The target was a SufE family protein from Eubacterium.

Target sequence: MDTIAEKQTELIELYNGLDDSIMQYEFLLQLAGEVPVPEAAEKSEDTKIHNCQTDSWFIMKQAEGRFYLNVDSDALLIRGVLSIFAYLLDGRTLDEILDTPIDFMEKTTVREQLSISRFSVLSELPDMIYQFCKNQKNHK

Starting nanobody, numbered sequentially along its chain: EVQLQASGGGLVQAGGSLRLSCAASRSIANFFKVGWYRQAPGKQRELVASITRQGSLKYPDSVKGRFAISRDNAENTVYLQMNSLKPEDTAVYYCNTRVTLFREFWGQGTQVTVSS

Here is the predicted structure of the unmutated complex.
């Protein structure tokens, strides 16, 4: 299995191919229940997603040139969306991430499950990820 | 849990054909993706064929045009038709399912040996 781009294309097809918005909602809730739960100590103000009404965490780490991501949220729907980032990106090299557009939110009907403010906050996460990866490559 | 039982391997002469079967313990209709992988001694496991829930197919160049994956949702079975077999196709073949984004299951392997 394969590139981030191929995984993202397959996910977009899966999500958009679900019968209706109720099934899409249930898919996101199922992901929220399956994503690994981070340690309580890792859920700090430094890993919290700012400007999000519901407490949510996006825990990024780098080891040996690879990106690692743990996610959590007190809102199951947000946790489900965050888990898609983890599915696509966890364990990938910094270079592959930097070379790949992360655009599933624009190419799926996920936005229809989210308030305007939630969608706006979560849509900024790809830029935050890219900034983290760039900083890790430049860090001594 | 999903249990997968692969069968249909064996010894075949170069140029011959085999059909592998993978029986699933439950319905495969809603699985995100099903596929076949192979591993030769001393090599990494590699994708041979996959089919997504939406019907998208994937084959590496080494088998494209010779191998065909299919599924029978009524029988909960995935097939790999292997034609024009070559000695380099010799490997243990594994079936695999991805039930959801985070849940993946593997079958036991079935040996395919292609003699020259």
């Amino acid at each position: 299995m394969d590139t981030i781009a191929e995984k993202q294309t397959e996910l977009i097809e899966l999500y958009n191919g679900l019968d209706d918005s109720i099934m899409q909602y249930e898919f996101l809730l199922q992901l929220a229940g399956e994503v690994p739960v981070p340690e309580a100590a890792e859920k700090s103000e430094d890993t919290k997603i700012h400007n999000c009404q519901t407490d949510s965490w996006f825990i990024m780490k780098q080891a040996e040139g690879r990106f690692y991501l743990n996610v959590d949220s007190d809102a199951l729907l947000i946790r489900g969306v965050l888990s898609i980032f983890a599915y696509l990106l966890d364990g990938r090299t910094l270079d592959e991430i930097l070379d790949t557009p992360i655009d599933f939110m624009e190419k799926t009907t996920v936005r229809e499950q989210l308030s305007i403010s939630r969608f706006s906050v979560l849509s900024e996460l790809p830029d935050m990820i890219y900034q983290f990866c760039k900083n890790q490559k430049n860090h001594k | 849990e999903v249990q997968l039982q692969a069968s249909g391997g064996g010894l075949v002469q170069a140029g011959g054909s085999l059909r592998l079967s993978c029986a699933a313990s439950r319905s495969i209709a809603n699985f995100f993706k099903v596929g076949w992988y192979r591993q030769a001694p001393g090599k990494q496991r590699e994708l041979v064929a996959s089919i997504t829930r939406q019907g998208s197919l994937k084959y590496p160049d080494s088998v494209k045009g010779r191998f065909a994956i299919s599924r029978d949702n009524a029988e909960n079975t995935v097939y790999l038709q292997m034609n024009s077999l070559k000695p380099e196709d010799t490997a243990v073949y594994y079936c695999n399912t991805r039930v959801t984004l985070f849940r993946e299951f593997w079958g036991q392997g079935t040996q395919v040996t292609v003699s020259s």

All structures and effects on binding described here were computed, not measured.

The first variant carried T52I/R53L in the binder's CDR2. T52 had rested against target E10, while R53 had only grazed target L14, L18 and M23. The variant ranked lower than the starting sequence, which remained the parent sequence. No reliable complex was obtained, but two new hydrophobic side chains may have been a poor match for the area around the acidic E10.

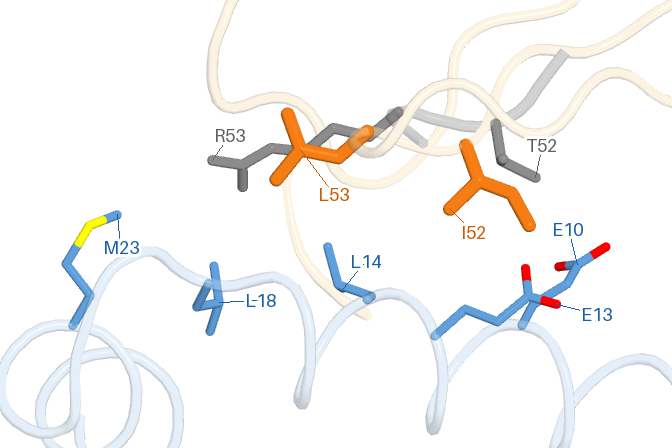
T52I/R53L near target E10, E13, L14, L18 and M23, with old side chains in gray, new ones in orange and target residues in blue. Throughout, dashed lines are the polar contacts of just the one model drawn; the text follows the consensus of the predictions, so the two can differ.

F32W/R98Y replaced a CDR1 residue that lay against target L14 and a CDR3 residue at the edge of target Y87. The pair was predicted to weaken binding and was dropped. The binder could not be placed with confidence, so crowding by the new rings was only a possible explanation.

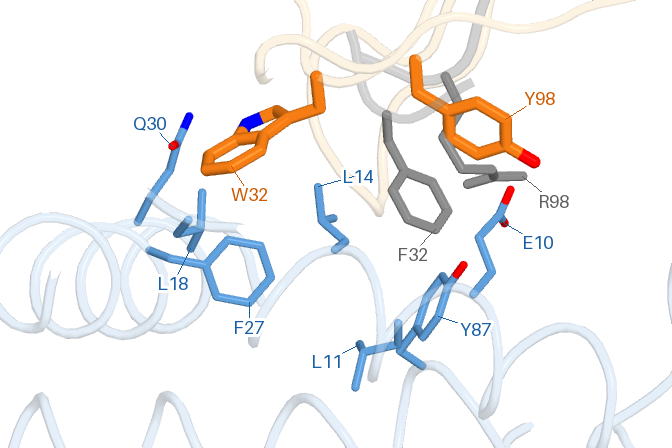
F32W/R98Y among target E10, L14, L18, F27 and Y87.

Q54H/F102L changed a glutamine that touched target L14 and G17 and a phenylalanine that contacted target L31, E34, S83 and Y87. This variant ranked lower and was set aside. Its binding geometry was uncertain. Leucine may have covered less of the surface than the ring had, although the histidine could also have contributed.

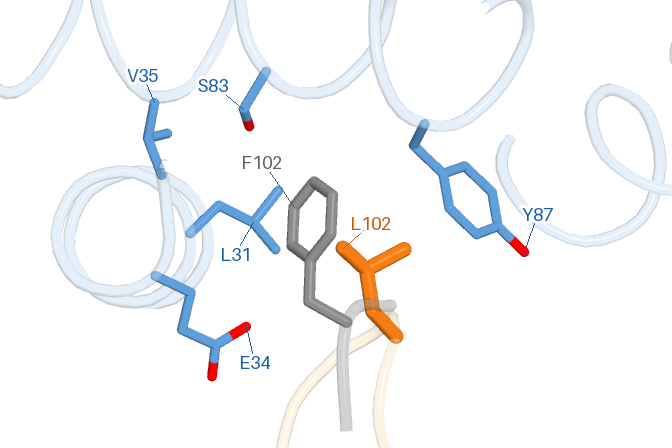
F102L beside target L31, E34, S83 and Y87.

In K58S/T100H, the original lysine had formed salt bridges with target D2 and E6, and the threonine had hydrogen-bonded to target E34. The variant was predicted to bind more weakly, leaving the parent sequence unchanged. There was no dependable model of the complex, but serine could not form the salt bridges, and histidine may have been too bulky beside E34.

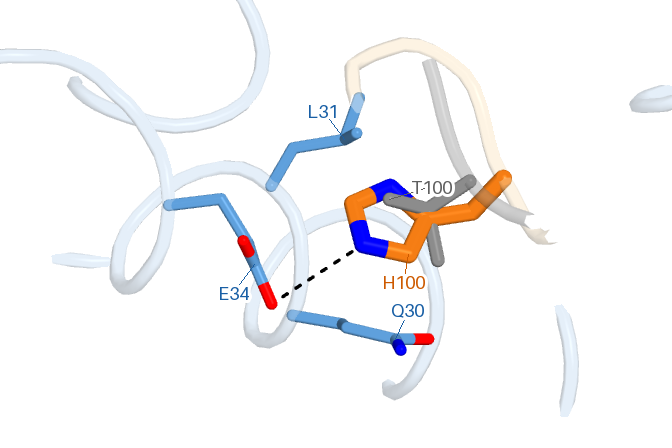
T100H next to target Q30, L31 and E34.

Q54V/T100V revisited the glutamine on target L14 and G17 and the threonine bonded to target E34. It ranked higher and became the parent sequence. V54 kept the glutamine's contacts, while V100 lay against target F27, Q30, L31 and E34. The threonine's hydrogen bond was gone, but E34 now bonded to the binder's backbone at V100, L101 and F102. Valine, similar to threonine in shape but nonpolar, probably helped the loop settle against the target helix, though its effect was not separated from that of Q54V.

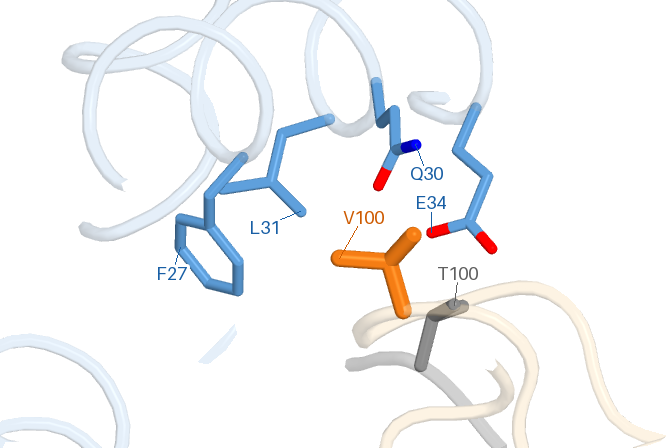
T100V with target F27, Q30, L31 and E34.

V54T/L101N altered the valine on target L14 and G17, together with a leucine nestled among target L11, F27, L31 and Y87. The replacements were predicted to weaken binding greatly, and neither was kept. No trustworthy pose emerged. The likeliest cause was the polar amide of asparagine, which is costly to bury among hydrophobic side chains.

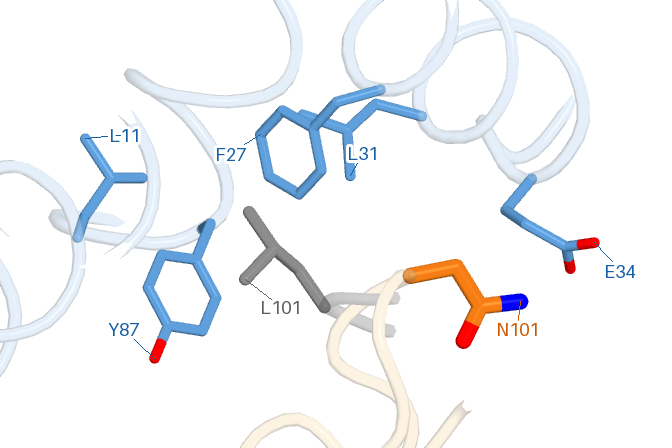
L101N amid target L11, F27, L31, E34 and Y87.

S50P/L101S changed the same leucine and a CDR2 serine in marginal contact with target E10. The variant ranked far lower and was discarded. Its position on the target was unresolved. Serine probably left the leucine's hydrophobic site unfilled, and proline may also have distorted the binder's backbone.

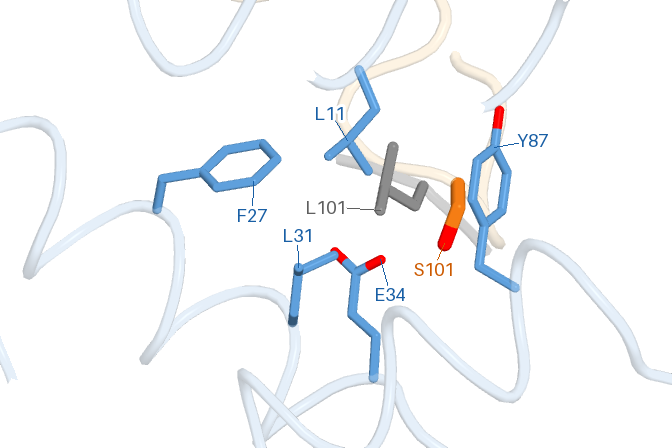
L101S facing target L11, F27, L31, E34 and Y87.

R53K/V99K involved two peripheral residues: R53 had just brushed target M23, and V99 had done the same with target E34. Predicted to bind more tightly, this variant became the parent sequence. K53 made only slight contact with target L14 and M23, as did K99 with E34, so the contacts did not explain the gain. The added positive charge may have suited the acidic target surface.

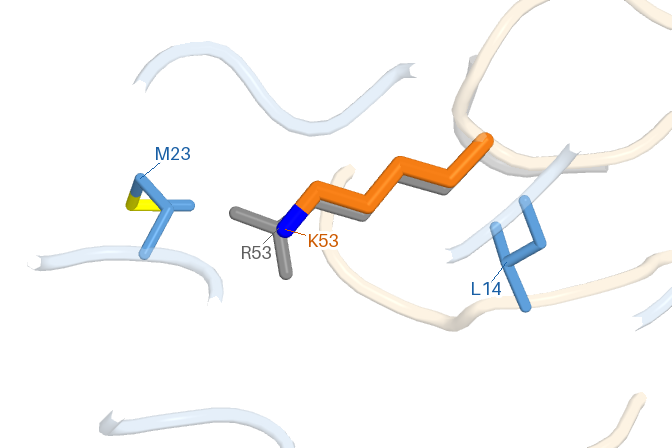
R53K near target L14 and M23.

Next came F32T/V100D. In the parent sequence, F32 lay against target L14, L18 and F27, and V100 against target F27, Q30, L31 and E34. The variant was predicted to bind far more weakly and was not retained. Although no reliable structure was available, aspartate would have put a negative charge beside E34 and against nonpolar side chains, a plausible source of the loss.

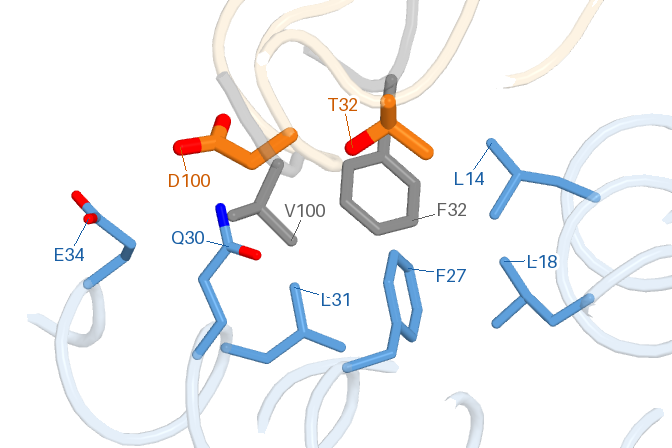
F32T/V100D with target L14, L18, F27, Q30, L31 and E34.

F32T/R103N again removed the ring from target L14, L18 and F27, this time while replacing an arginine that leaned on target E34. It ranked far higher and was adopted as the parent sequence. T32 kept only the contact with L14, whereas N103 both touched E34 and added a backbone hydrogen bond to it. That bond may have anchored CDR3 more firmly, although either replacement could have contributed. Because F32T appeared here too, V100D was probably the main liability in the preceding variant.

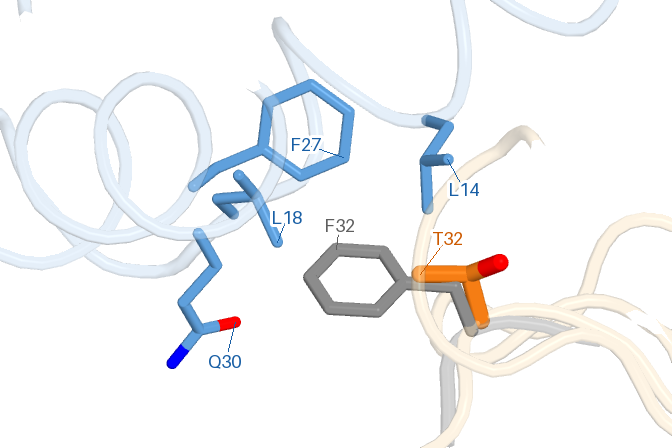
F32T beside target L14, L18, F27 and Q30.

R98K/L101F changed two CDR3 residues. By this stage R98 formed a salt bridge with target E10 and a hydrogen bond with target Y87, and L101 still sat among target L11, F27, L31 and Y87. The pair was predicted to weaken binding sharply and was rejected. K98 lost both polar interactions. F101 kept the leucine's contacts and reached target L14, while binder F102 gained target P36. The extra contacts apparently could not make up for arginine's longer reach and hydrogen bonding, or the larger ring itself fitted poorly.

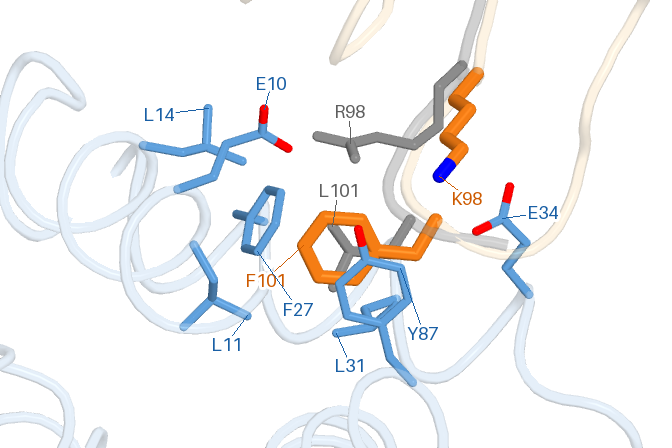
R98K/L101F among target E10, L11, L14, F27, L31 and Y87.

V100L/F102Y enlarged the valine on target F27, Q30, L31 and E34 and the phenylalanine on target L31, E34, V35, S83, A86 and Y87. The variant ranked far lower, so the parent sequence stood. L100 touched the same residues as valine, but Y102 retained only E34 and Y87. The backbone hydrogen bonds from binder positions 100 to 103 to E34 all disappeared, as did the packing of N103 against it. The added bulk probably pushed the loop out of position.

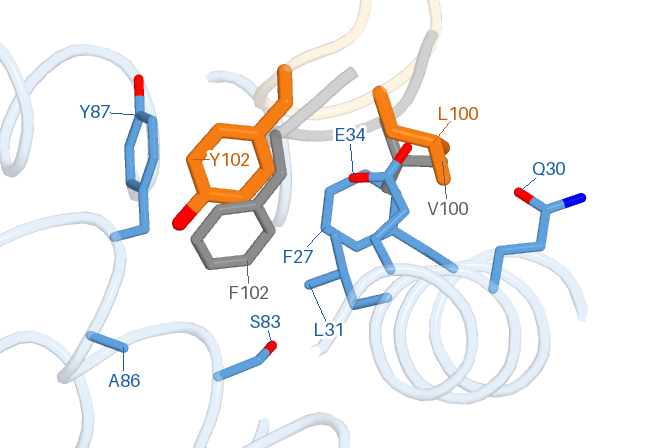
V100L/F102Y against target F27, L31, E34, S83, A86 and Y87.

V100T/L101P replaced neighbors that both contacted target F27 and L31 and bonded to target E34 through the backbone. Binding was predicted to be much weaker, and the pair was dropped. The complex could not be modelled confidently. Proline lacks a backbone amide hydrogen and restricts loop shape, so it may have broken the arrangement around E34, while threonine made position 100 more polar.

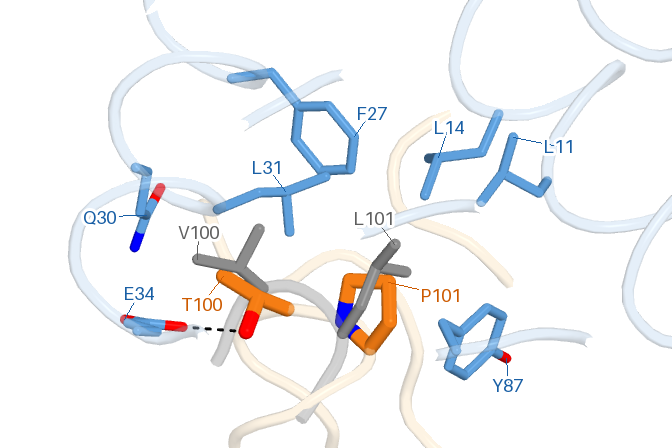
V100T/L101P near target L11, F27, Q30, L31, E34 and Y87.

V100T/N103R restored two starting residues, replacing the valine on target F27, Q30, L31 and E34 and the asparagine on E34. This variant ranked far lower and was not carried forward. T100 kept its backbone bond to E34 and added a side-chain bond, but packed only against F27 and L31. R103 touched E34 without a backbone bond, and binder F102 lost target A86. The hydroxyl's hydrogen bond seemed to be worth less than the packing and backbone bond given up.

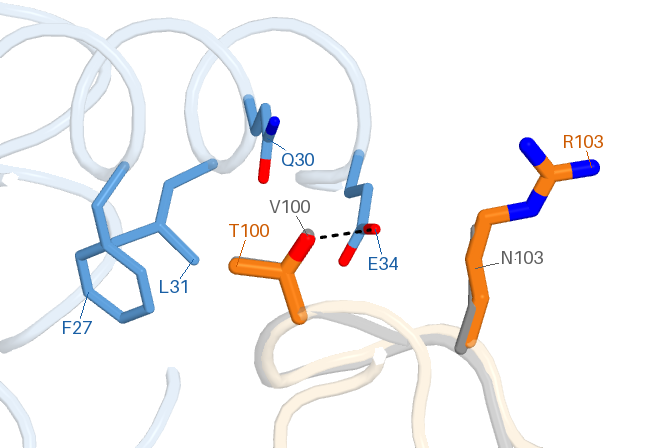
V100T/N103R with target F27, Q30, L31 and E34.

K99R/L101Y changed the lysine that skimmed target E34 and the leucine among target L11, F27, L31 and Y87. The variant was predicted to bind far more weakly, and the parent sequence was kept. R99 now rested on E34, Y101 preserved the leucine's contacts, and binder F102 reached target P36, so the contacts offered no clear explanation. Taken with the L101F variant, the result suggested that an aromatic ring fitted this site less well than leucine, though neither ring was tested alone.

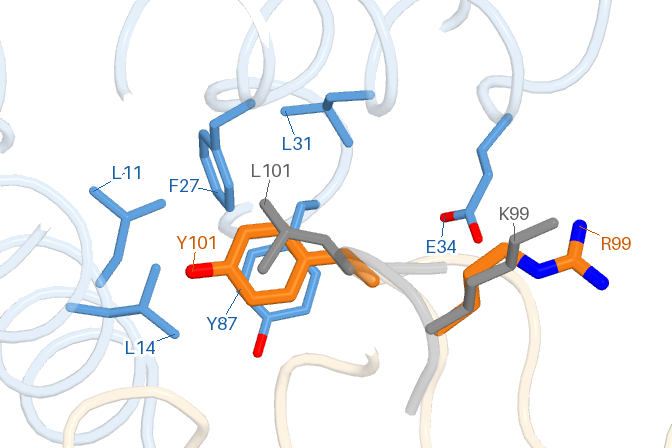
K99R/L101Y amid target L11, F27, L31, E34 and Y87.

The best design overall carried F32T/R53K/Q54V/V99K/T100V/R103N. It ranked far higher than the starting nanobody, and its interface was predicted with confidence.

Final sequence: EVQLQASGGGLVQAGGSLRLSCAASRSIANFTKVGWYRQAPGKQRELVASITKVGSLKYPDSVKGRFAISRDNAENTVYLQMNSLKPEDTAVYYCNTRKVLFNEFWGQGTQVTVSS

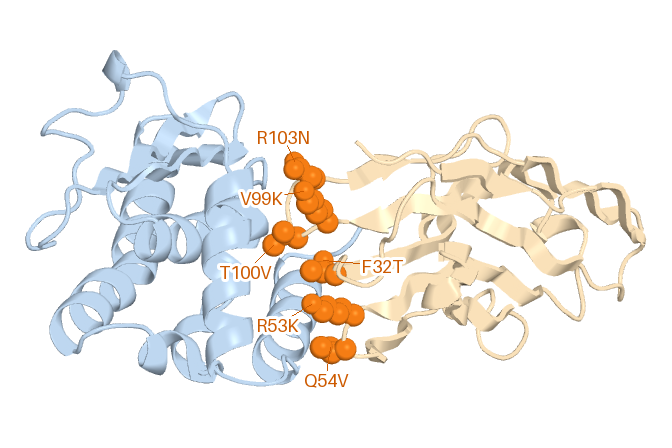
The final complex, with the target in pale blue, the binder in pale orange and side chains that differ from the start as orange spheres.

Against this target, the predictions favored a binder whose CDR3 laid nonpolar side chains on the patch around target F27, L31 and Y87 while offering its backbone to target E34. The preferred binder residues were a compact valine at 100, a leucine at 101 and a phenylalanine at 102, followed by asparagine rather than arginine at 103. Around this core, binder T32 and V54 covered target L14, and basic side chains met the target's acids: binder K33 and R98 paired with E10, and K58 with D2 and E6.

Since replacements were made in pairs, these individual preferences remained inferences. The predictions disfavored variants with polar or larger residues at binder position 100, with polar, aromatic or proline residues at 101, with leucine or tyrosine at 102, or without the salt bridges from K58 or R98.